User: Which surface does this antibody Fv cover on its target, an RNA polymerase alpha subunit C-terminal domain-containing protein from Microvirga?

Target: MPNHYQERWEGPIGGLRLPFAAWKCLQDEGIKTIDQLKAKADRLEKFVGIGPRLAHIIRQELARMEAAERQTSDEA

Starting binder: VH: QVQLVQSGAEVKKPGASVKVSCKASGYTFDDYGISWVRQAPGQGIEWMGWIFIEYNFTNYAQKVQGRVTMTTDRSTSTAYMDLRSLRSDDTAVYYCARDDYRSSDGVTRFDPMNVWGQGTTVTVSS VL: DVVMTQSPLSLPVTLGQPASISCRSSQSLRRLIGNNYLNWFQQRPGQSPRRLIYKASNRASGVPDRFSGSGSGTDFTLKISRVEAEDVGFYYCMQDLQLPPTFGGGTKVEIK

The predicted pose of the binder on its target:
Amino acid sequence: MPNHYQERWEGPIGGLRLPFAAWKCLQDEGIKTIDQLKAKADRLEKFVGIGPRLAHIIRQELARMEAAERQTSDEA
Amino acid sequence: QVQLVQSGAEVKKPGASVKVSCKASGYTFDDYGISWVRQAPGQGIEWMGWIFIEYNFTNYAQKVQGRVTMTTDRSTSTAYMDLRSLRSDDTAVYYCARDDYRSSDGVTRFDPMNVWGQGTTVTVSS
Amino acid sequence: DVVMTQSPLSLPVTLGQPASISCRSSQSLRRLIGNNYLNWFQQRPGQSPRRLIYKASNRASGVPDRFSGSGSGTDFTLKISRVEAEDVGFYYCMQDLQLPPTFGGGTKVEIK
């Protein structure tokens, strides 16, 4: 039986592509910027509604975005 | 065709409330969000908040936090913005606009405010 | 909040001539390679806004090719290659990189 894929959404923090359930949990915790998210990235499972699966997805998206930004280097 | 049709003009006194409607047609209402913005006479555009309809998920601008409620009626494909404790500086044209933030199959549709309602003039006079 | 600053505030132009509008943000709007989270809107007199440009340089569907957007990071430009009478009105930039989305103060384009 094929798995139903939960759609991902980009925003309100641009560049992150997360399931809606993750976006709701992040908003409930007051996360509005990428830096706020990074500051709490190692404690995501403490957020209401974020289990290991959502935490993994969020951390993977952060890692993807950070890797892409390293490749572009500093472009003042 | 995608269309947002808003309710008619309102004249209110300070301290009252106003509820503006935004009826959607031509698309699957539940799959999108609605932003609300306003434009005071002779001034720019100010975002008031949004609602993502499927999840009844709202976020409000700090300036109106505590005075605004955004809701929907999914059976009529209609969004509502209720602004309470009106002040003279709430006089503005209020707009609804459709948001599409979906990403599927690796394609991102970061497409805010891609369709706008016609606007609703709210006048608050003492 | 990200502050968006437009210039000029008023831009009188002659029909058929080019027009250029500037928008600056208080922080970079660039995330990932090639993505700048800046939009341009047009508001004709007595009408609701419509989106012209998204992600700094992409024209929205149905927008004439005389409109173009450029820029990256904190500095962005909307250009109209040949102004037509129907281009009169206000133009607004908006950032949607982070909450809350914020608009520039607007630029009034008018025919001399």
């Amino acid at each position: 039986m094929p798995n139903h894929y939960q759609e991902r959404w980009e925003g309100p923090i641009g560049g992150l592509r997360l399931p809606f359930a993750a976006w709701k949990c992040l908003q409930d915790e007051g996360i509005k910027t990428i830096d706020q998210l990074k500051a709490k990235a190692d404690r995501l499972e403490k957020f209401v509604g974020i289990g290991p699966r959502l935490a993994h997805i969020i951390r993977q998206e952060l890692a993807r975005m950070e890797a892409a930004e390293r490749q572009t280097s500093d472009e003042a | 065709q995608v269309q947002l049709v808003q309710s008619g003009a309102e004249v209110k006194k300070p301290g009252a409330s106003v509820k503006v409607s935004c009826k959607a047609s031509g698309y699957t209402f539940d799959d999108y969000g609605i932003s609300w913005v306003r434009q005071a006479p002779g001034q720019g555009i100010e975002w008031m908040g949004w609602i993502f309809i499927e999840y009844n998920f709202t976020n409000y601008a700090q300036k109106v936090q505590g005075r605004v409620t955004m809701t929907t009626d999914r059976s009529t494909s209609t969004a509502y913005m209720d602004l309470r404790s009106l002040r003279s500086d709430d006089t503005a044209v209020y707009y609804c606009a459709r948001d599409d933030y979906r990403s599927s199959d690796g394609v991102t549709r970061f497409d805010p405010m891609n369709v706008w309602g016609q606007g609703t003039t709210v006048t608050v006079s003492s | 909040d990200v502050v968006m600053t437009q210039s000029p505030l008023s831009l009188p132009v002659t029909l058929g001539q080019p027009a250029s509008i500037s928008c600056r943000s208080s922080q970079s709007l660039r995330r990932l390679i090639g993505n700048n989270y800046l939009n341009w809107f047009q508001q004709r007199p007595g009408q609701s806004p419509r989106r012209l440009i998204y992600k700094a340089s992409n024209r929205a569907s149905g927008v004439p090719d005389r409109f173009s957007g450029s820029g990256s990071g904190t500095d962005f430009t909307l250009k109209i290659s040949r102004v037509e009478a129907e281009d009169v009105g206000f133009y607004y930039c908006m950032q949607d990189l982070q909450l809350p989305p914020t608009f520039g103060g607007g630029t009034k384009v008018e025919i001399k």

Model: It covers the loop from Glu7 to Gly15, a helix face running from Phe20 to Gln27, and a patch around Ile34 and Met65. H: and L: mark the binder's heavy and light chains, and unprefixed residues are the target's. Numbering is sequential along each chain. All structures and binding effects here are computed estimates that only experiments could confirm. Each variant is compared with the baseline, the best design so far.

User: What does H:T108N do? In CDR-H3, H:Thr108 only grazes Glu10.

Model: It scores above the start and becomes the baseline. H:Asn108 hydrogen-bonds to Glu7, rests against Trp9 and pairs its backbone with those of Arg8 and Glu10. Lying along the target loop like a neighbouring strand probably steadies the interface.

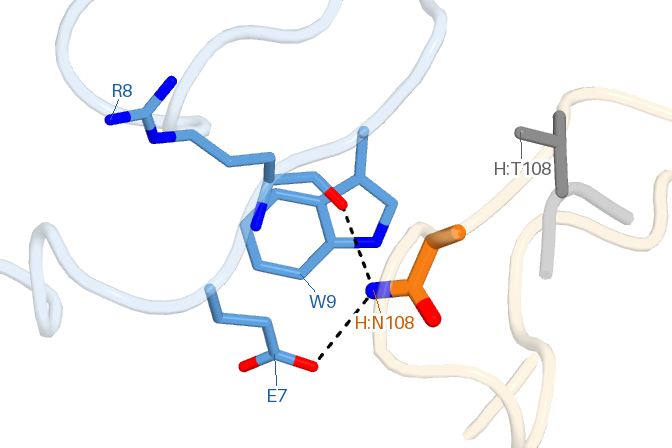
H:T108N near Glu7, Arg8 and Trp9, with the old side chain gray, the new one orange and target residues blue. Dashes in these pictures mark polar contacts in a single prediction; the description keeps to bonds found in a majority of the models.

User: How about H:Y55I, H:N108P, H:F110D and L:R31E? H:Tyr55 in CDR-H2 touches Phe20, H:Asn108 makes those new bonds, and H:Phe110 pairs backbones with Glu10. In CDR-L1, L:Arg31 bonds to the Gly14 backbone and contacts Gly15, Ile34 and Met65.

Model: The set is predicted to be severely damaging, leaving no reliable pose. Proline lacks the amide hydrogen used in backbone pairing, and glutamate cannot replace arginine as a hydrogen-bond donor. Either could contribute.

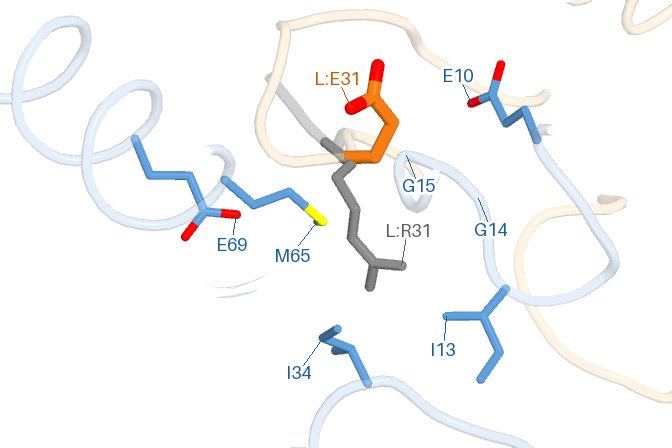
L:R31E laid onto the earlier pose, near Gly14, Ile34 and Met65.

User: And L:L99N alone? This CDR-L3 leucine lies against Pro12 and Lys32.

Model: It scores far below the baseline, and the binder's placement becomes uncertain. A polar amide is probably a poor partner for the proline ring and the hydrocarbon stretch of the lysine.

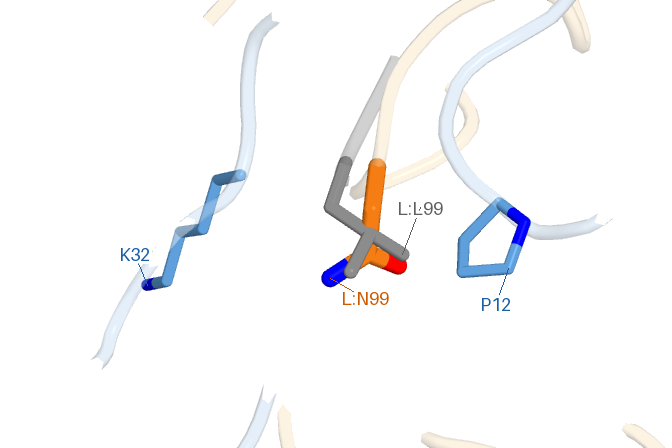
L:L99N laid onto the earlier pose, beside Pro12 and Lys32.

User: What about H:F52I, H:F57H, H:T58S and H:V107Q? Both CDR-H2 phenylalanines meet Phe20, and H:Phe57 also reaches Lys24 and Gln27. The H:Thr58 backbone bonds to Gln27, while H:Val107 touches Arg17.

Model: Together they are predicted to be strongly deleterious, and no dependable complex emerges. Thinning the hydrophobic cover over Phe20 may be responsible, though the four effects cannot be separated.

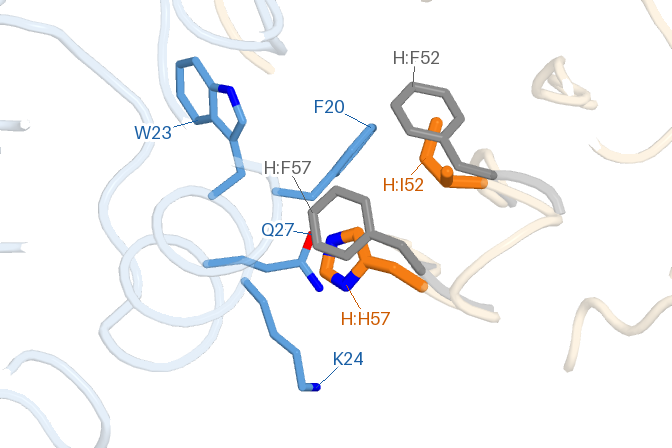
H:F57H and H:F52I laid onto the earlier pose, facing Phe20, Lys24 and Gln27.

User: Consider H:N108I, H:R109Y, H:F110A and L:L97I. H:Asn108 holds the Glu7 to Glu10 stretch, H:Arg109 forms a salt bridge with Glu10, and H:Phe110 bonds to that residue's backbone. L:Leu97 touches Gly14 and pairs backbones with it.

Model: This combination is predicted to be beneficial, and all four swaps carry forward. H:Ile108 keeps the backbone pairing and nestles against Glu7 and Trp9, while L:Ile97 keeps the Gly14 bond. H:Tyr109 leans on Glu10, H:Ala110 only brushes it, and L:Leu32 loses contact with Met65. The salt bridge and asparagine's side-chain bond thus seem dispensable here, although no single swap can take the credit.

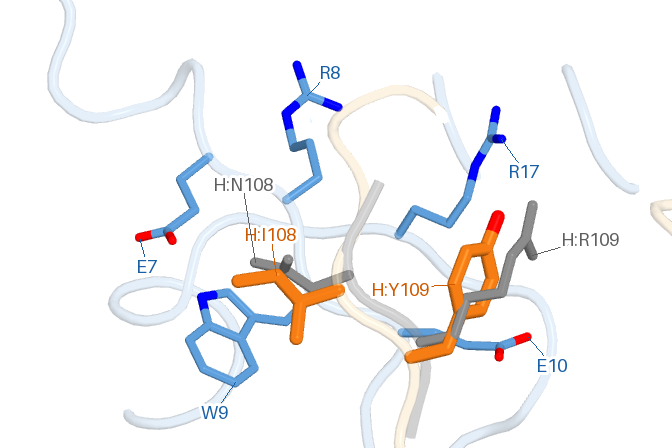
H:N108I and H:R109Y beside Glu7, Trp9 and Glu10.

User: What happens with just H:F52V? The phenylalanine now contacts both Trp9 and Phe20.

Model: That variant falls far below the baseline, with no trustworthy pose. In this setting, the smaller valine may leave a gap beside the two aromatic rings.

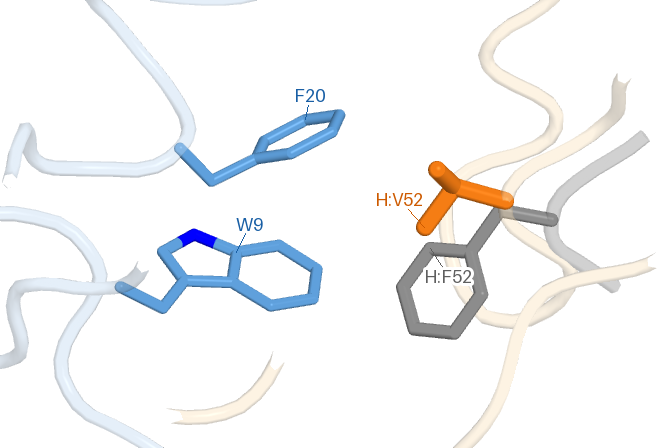
H:F52V next to Trp9 and Phe20.

User: How do H:Y55H, L:L32Y, L:I33F and L:D96N fare? H:Tyr55 sits against Trp9 and Phe20. L:Leu32 skims Ala68 and Thr72, L:Asp96 skims Pro12, and L:Ile33 has no lasting contact.

Model: They are predicted to be highly damaging, and the docking is unresolved. Histidine offers the target's rings less hydrophobic surface, and two new aromatics might crowd CDR-L1.

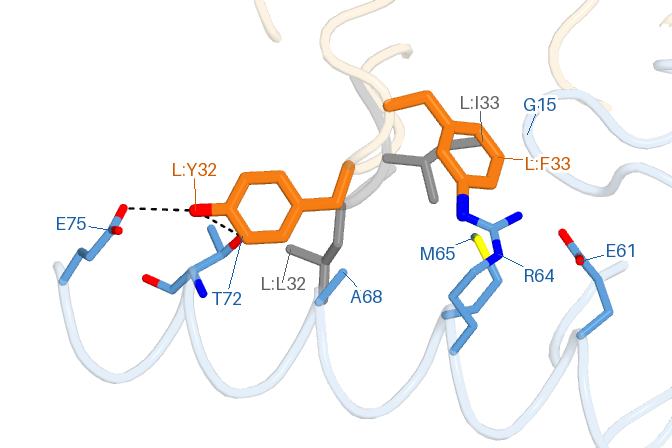
L:L32Y and L:I33F near Met65, Ala68 and Thr72.

User: Suppose we take H:Y109R, L:R31D, L:I33N and L:I97L. H:Tyr109 touches Glu10, L:Arg31 and L:Ile97 bond to the Gly14 backbone, and L:Ile33 makes no regular contact.

Model: The result scores far below the baseline and lacks a credible pose. Two swaps restore earlier residues, so suspicion falls more on CDR-L1. Aspartate would lose arginine's donor groups and its reach toward Ile34 and Met65.

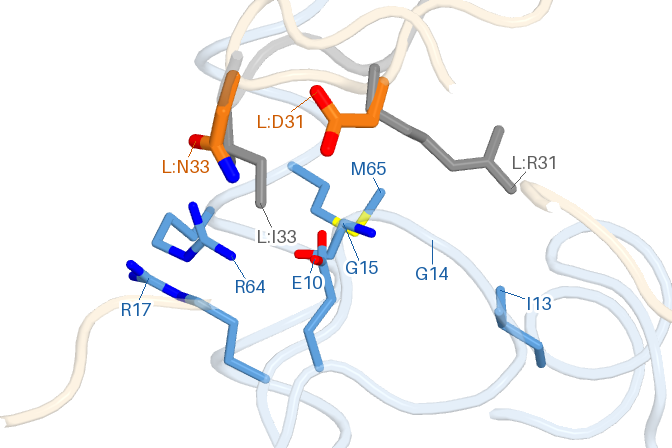
L:R31D and L:I33N laid onto the earlier pose, near Gly14, Gly15 and Met65.

User: What of H:F52V with H:N59D and L:P101L? H:Phe52 contacts Trp9 and Phe20, H:Asn59 touches and hydrogen-bonds to Gln27, and L:Pro101 in CDR-L3 has no steady target partner.

Model: The trio is predicted to be strongly advantageous and becomes the baseline. H:Val52 still meets both rings, H:Asp59 keeps the Gln27 bond, and L:Leu101 remains off the target. H:Trp50 gains contacts with Trp9, Gly11 and Pro12, while H:Tyr101 loses Trp9 and L:Leu99 loses Lys32.

Since H:F52V alone was damaging, its effect depends on one or both companions. They may let the interface reseat around H:Trp50, but the contacts do not show how.

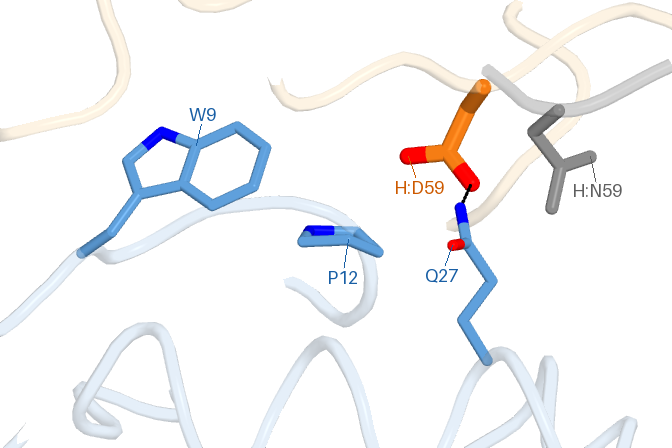
H:N59D with Trp9, Pro12 and Gln27.

User: Then H:W50Y, H:R102K and L:Y37Q? H:Trp50 covers Trp9, Gly11 and Pro12, and H:Arg102 forms a salt bridge with Glu7. L:Tyr37 lies against Glu10 and Gly14, bonding to Glu10 and the Gly15 backbone.

Model: The predicted effect is severely deleterious, with no settled binding mode. Lysine keeps the charge, but tyrosine is smaller than tryptophan and glutamine has no ring. The target loop may need broad, flat partners.

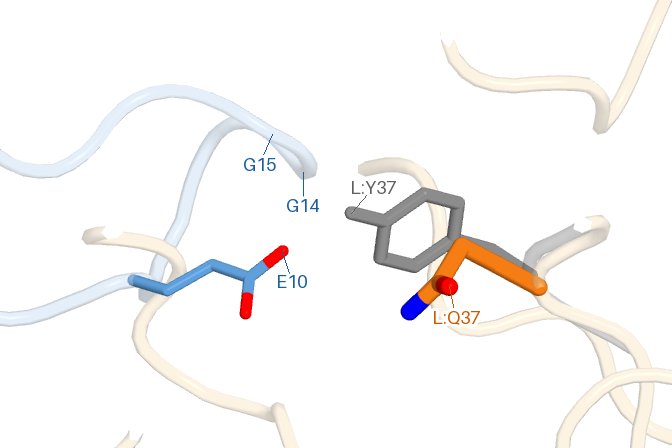
L:Y37Q laid onto the earlier pose, by Glu10, Gly14 and Gly15.

User: Take H:Y55I, H:R102Y and H:V107Y. H:Tyr55 now touches Pro2, His4 and Phe20 and hydrogen-bonds to Glu7. H:Arg102 also pairs with Glu7, and H:Val107 meets Arg8 and Arg17.

Model: This scores far below the baseline, without a convincing placement. Glu7 would lose both a hydroxyl partner and a positive charge, which could explain the drop.

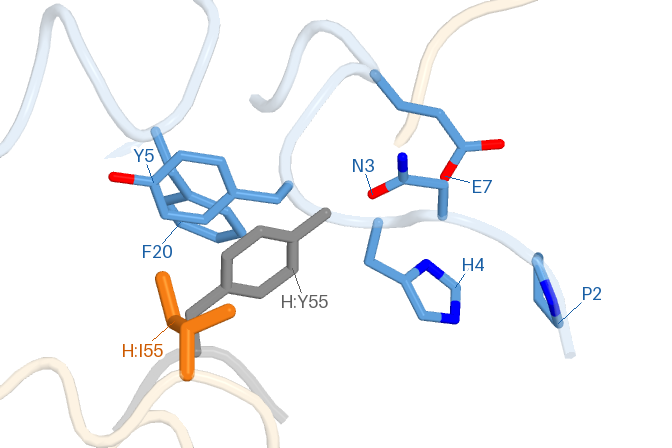
H:Y55I near Pro2, His4, Glu7 and Phe20.

User: What follows from H:F57P, H:G106K, H:Y109T and L:I97P? H:Phe57 spans Trp9, Phe20, Trp23, Lys24 and Gln27. H:Gly106 and L:Ile97 pair backbones with Arg8 and Gly14 respectively, while H:Tyr109 grazes Glu10 and Arg17.

Model: Heavy damage is predicted, and the complex cannot be modelled with confidence. The prolines would remove a well-connected ring and may distort two contacting loops.

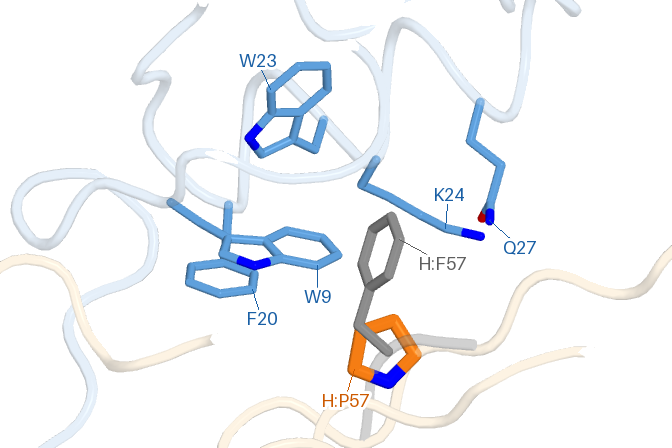
H:F57P laid onto the earlier pose, facing Trp9, Phe20, Trp23 and Gln27.

User: And H:Y55W, H:F57Y and H:G106K? The two rings flank Phe20, H:Tyr55 also bonds to Glu7, and the glycine pairs with Arg8.

Model: The variant scores far below the baseline, though it retains a pose. H:Trp55 touches His4 and Phe20 but loses Pro2 and Glu7. H:Tyr57 keeps only Phe20 and Gln27, H:Lys106 has no stable contact, and H:Val52 loses Phe20. Larger rings may fit poorly, or lysine may disturb a backbone shape that glycine allows.

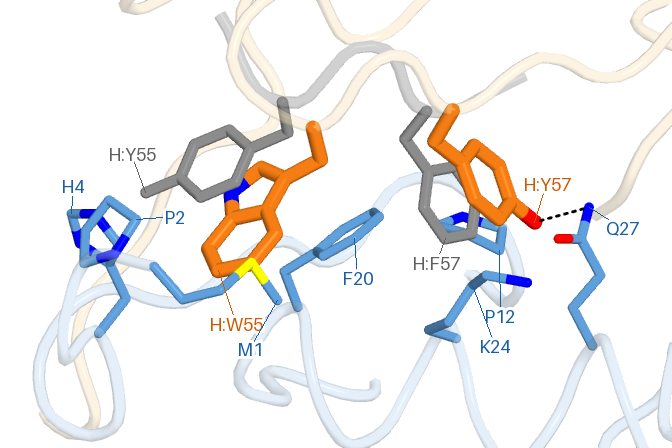
H:F57Y and H:Y55W around His4, Phe20 and Gln27.

User: How about H:E54F, H:R102A, H:A110E and L:S28K? H:Glu54 touches Pro2, H:Arg102 bridges to Glu7, and H:Ala110 contacts Glu10, bonding through its backbone. L:Ser28 has no consistent contact.

Model: These are predicted to be very deleterious, and the pose is unreliable. Deleting a salt bridge while placing a negative charge beside Glu10 probably suits this acidic stretch badly.

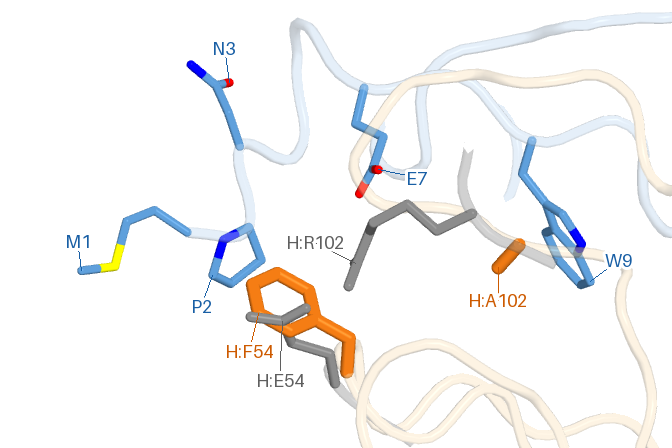
H:R102A and H:E54F laid onto the earlier pose, near Pro2, Glu7 and Trp9.

User: What about H:D59N, H:I108T, H:A110P and L:R31D? H:Asp59 bonds to Gln27, and H:Ile108 touches Glu7, Trp9 and Phe20 while pairing with the target backbone. H:Ala110 bonds to Glu10, and L:Arg31 to Gly14.

Model: The score lands far below the baseline, with no well-defined complex. Threonine offers less hydrophobic surface, proline could break the Glu10 bond, and arginine is lost again. The reversal at H:59 cannot be judged separately.

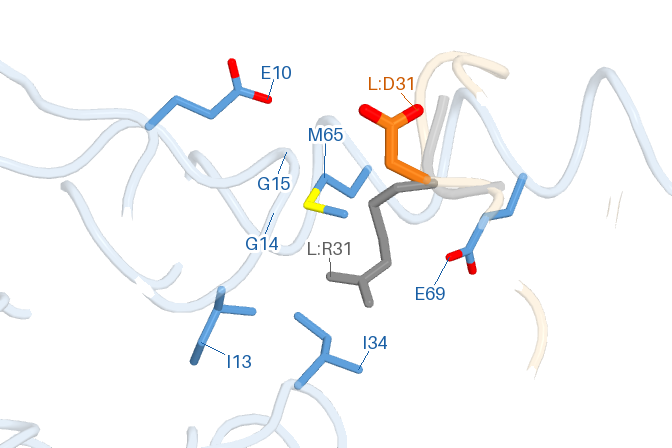
L:R31D laid onto the earlier pose, near Gly14, Ile34 and Met65.

User: And H:W50M, H:V52W, L:R31G and L:D96H? H:Trp50 covers Trp9 through Pro12, and H:Val52 meets Trp9 and Phe20. L:Arg31 contacts Gly14, Ile34 and Met65, while L:Asp96 brushes Gly14.

Model: The group is predicted to be strongly damaging, and no clear pose results. Moving the large ring from H:50 to H:52 may uncover Pro12 and crowd Trp9, while glycine removes all of arginine's side-chain contacts.

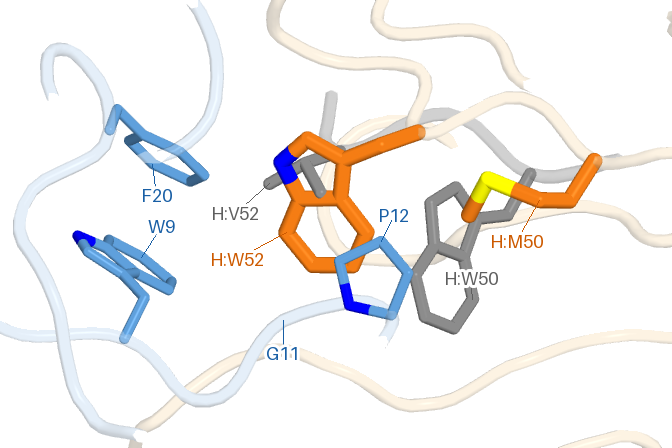
H:V52W and H:W50M beside Trp9, Pro12 and Phe20.

User: Which design comes out best?

Model: The one carrying H:F52V, H:N59D, H:T108I, H:R109Y, H:F110A, L:L97I and L:P101L. It scores far above the start, with a confidently predicted interface.

Final binder: VH: QVQLVQSGAEVKKPGASVKVSCKASGYTFDDYGISWVRQAPGQGIEWMGWIVIEYNFTDYAQKVQGRVTMTTDRSTSTAYMDLRSLRSDDTAVYYCARDDYRSSDGVIYADPMNVWGQGTTVTVSS VL: DVVMTQSPLSLPVTLGQPASISCRSSQSLRRLIGNNYLNWFQQRPGQSPRRLIYKASNRASGVPDRFSGSGSGTDFTLKISRVEAEDVGFYYCMQDIQLPLTFGGGTKVEIK

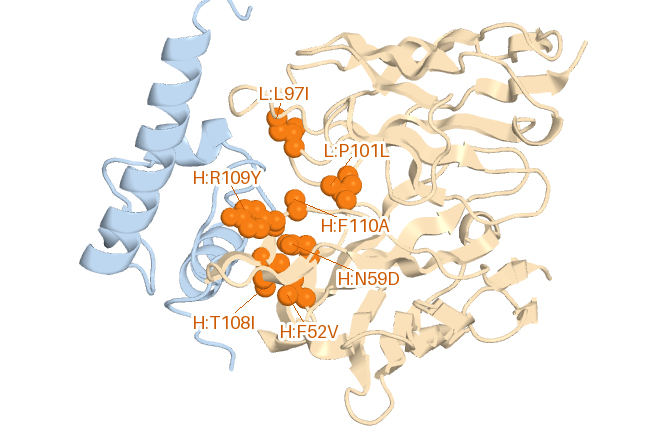
The whole final complex, with the target pale blue, the binder pale orange and side chains that differ from the start as orange spheres.

User: So what does this target want from a binder?

Model: The predictions favor backbone pairing along its loop, with H:Gly106 and H:Ile108 holding Arg8 and Glu10, and L:Ile97 holding Gly14. They favor hydrophobic cover over Trp9, Pro12 and Phe20 from H:Trp50, H:Tyr55, H:Phe57, H:Ile108 and L:Leu99. Valine at H:52 is favored only in the design that also has H:Asp59 and L:Leu101.

The preferred polar partners are H:Arg102 and the H:Tyr55 hydroxyl for Glu7, L:Tyr37 for Glu10, H:Asp59 for Gln27, and a long donor, L:Arg31, for the Gly14 backbone.

The predictions argue against polar asparagine at L:99. Less certainly, because these swaps came in groups, they disfavor prolines at backbone-bonding positions, acidic residues at L:31 or H:110, and resized rings at H:50, H:55 and H:57.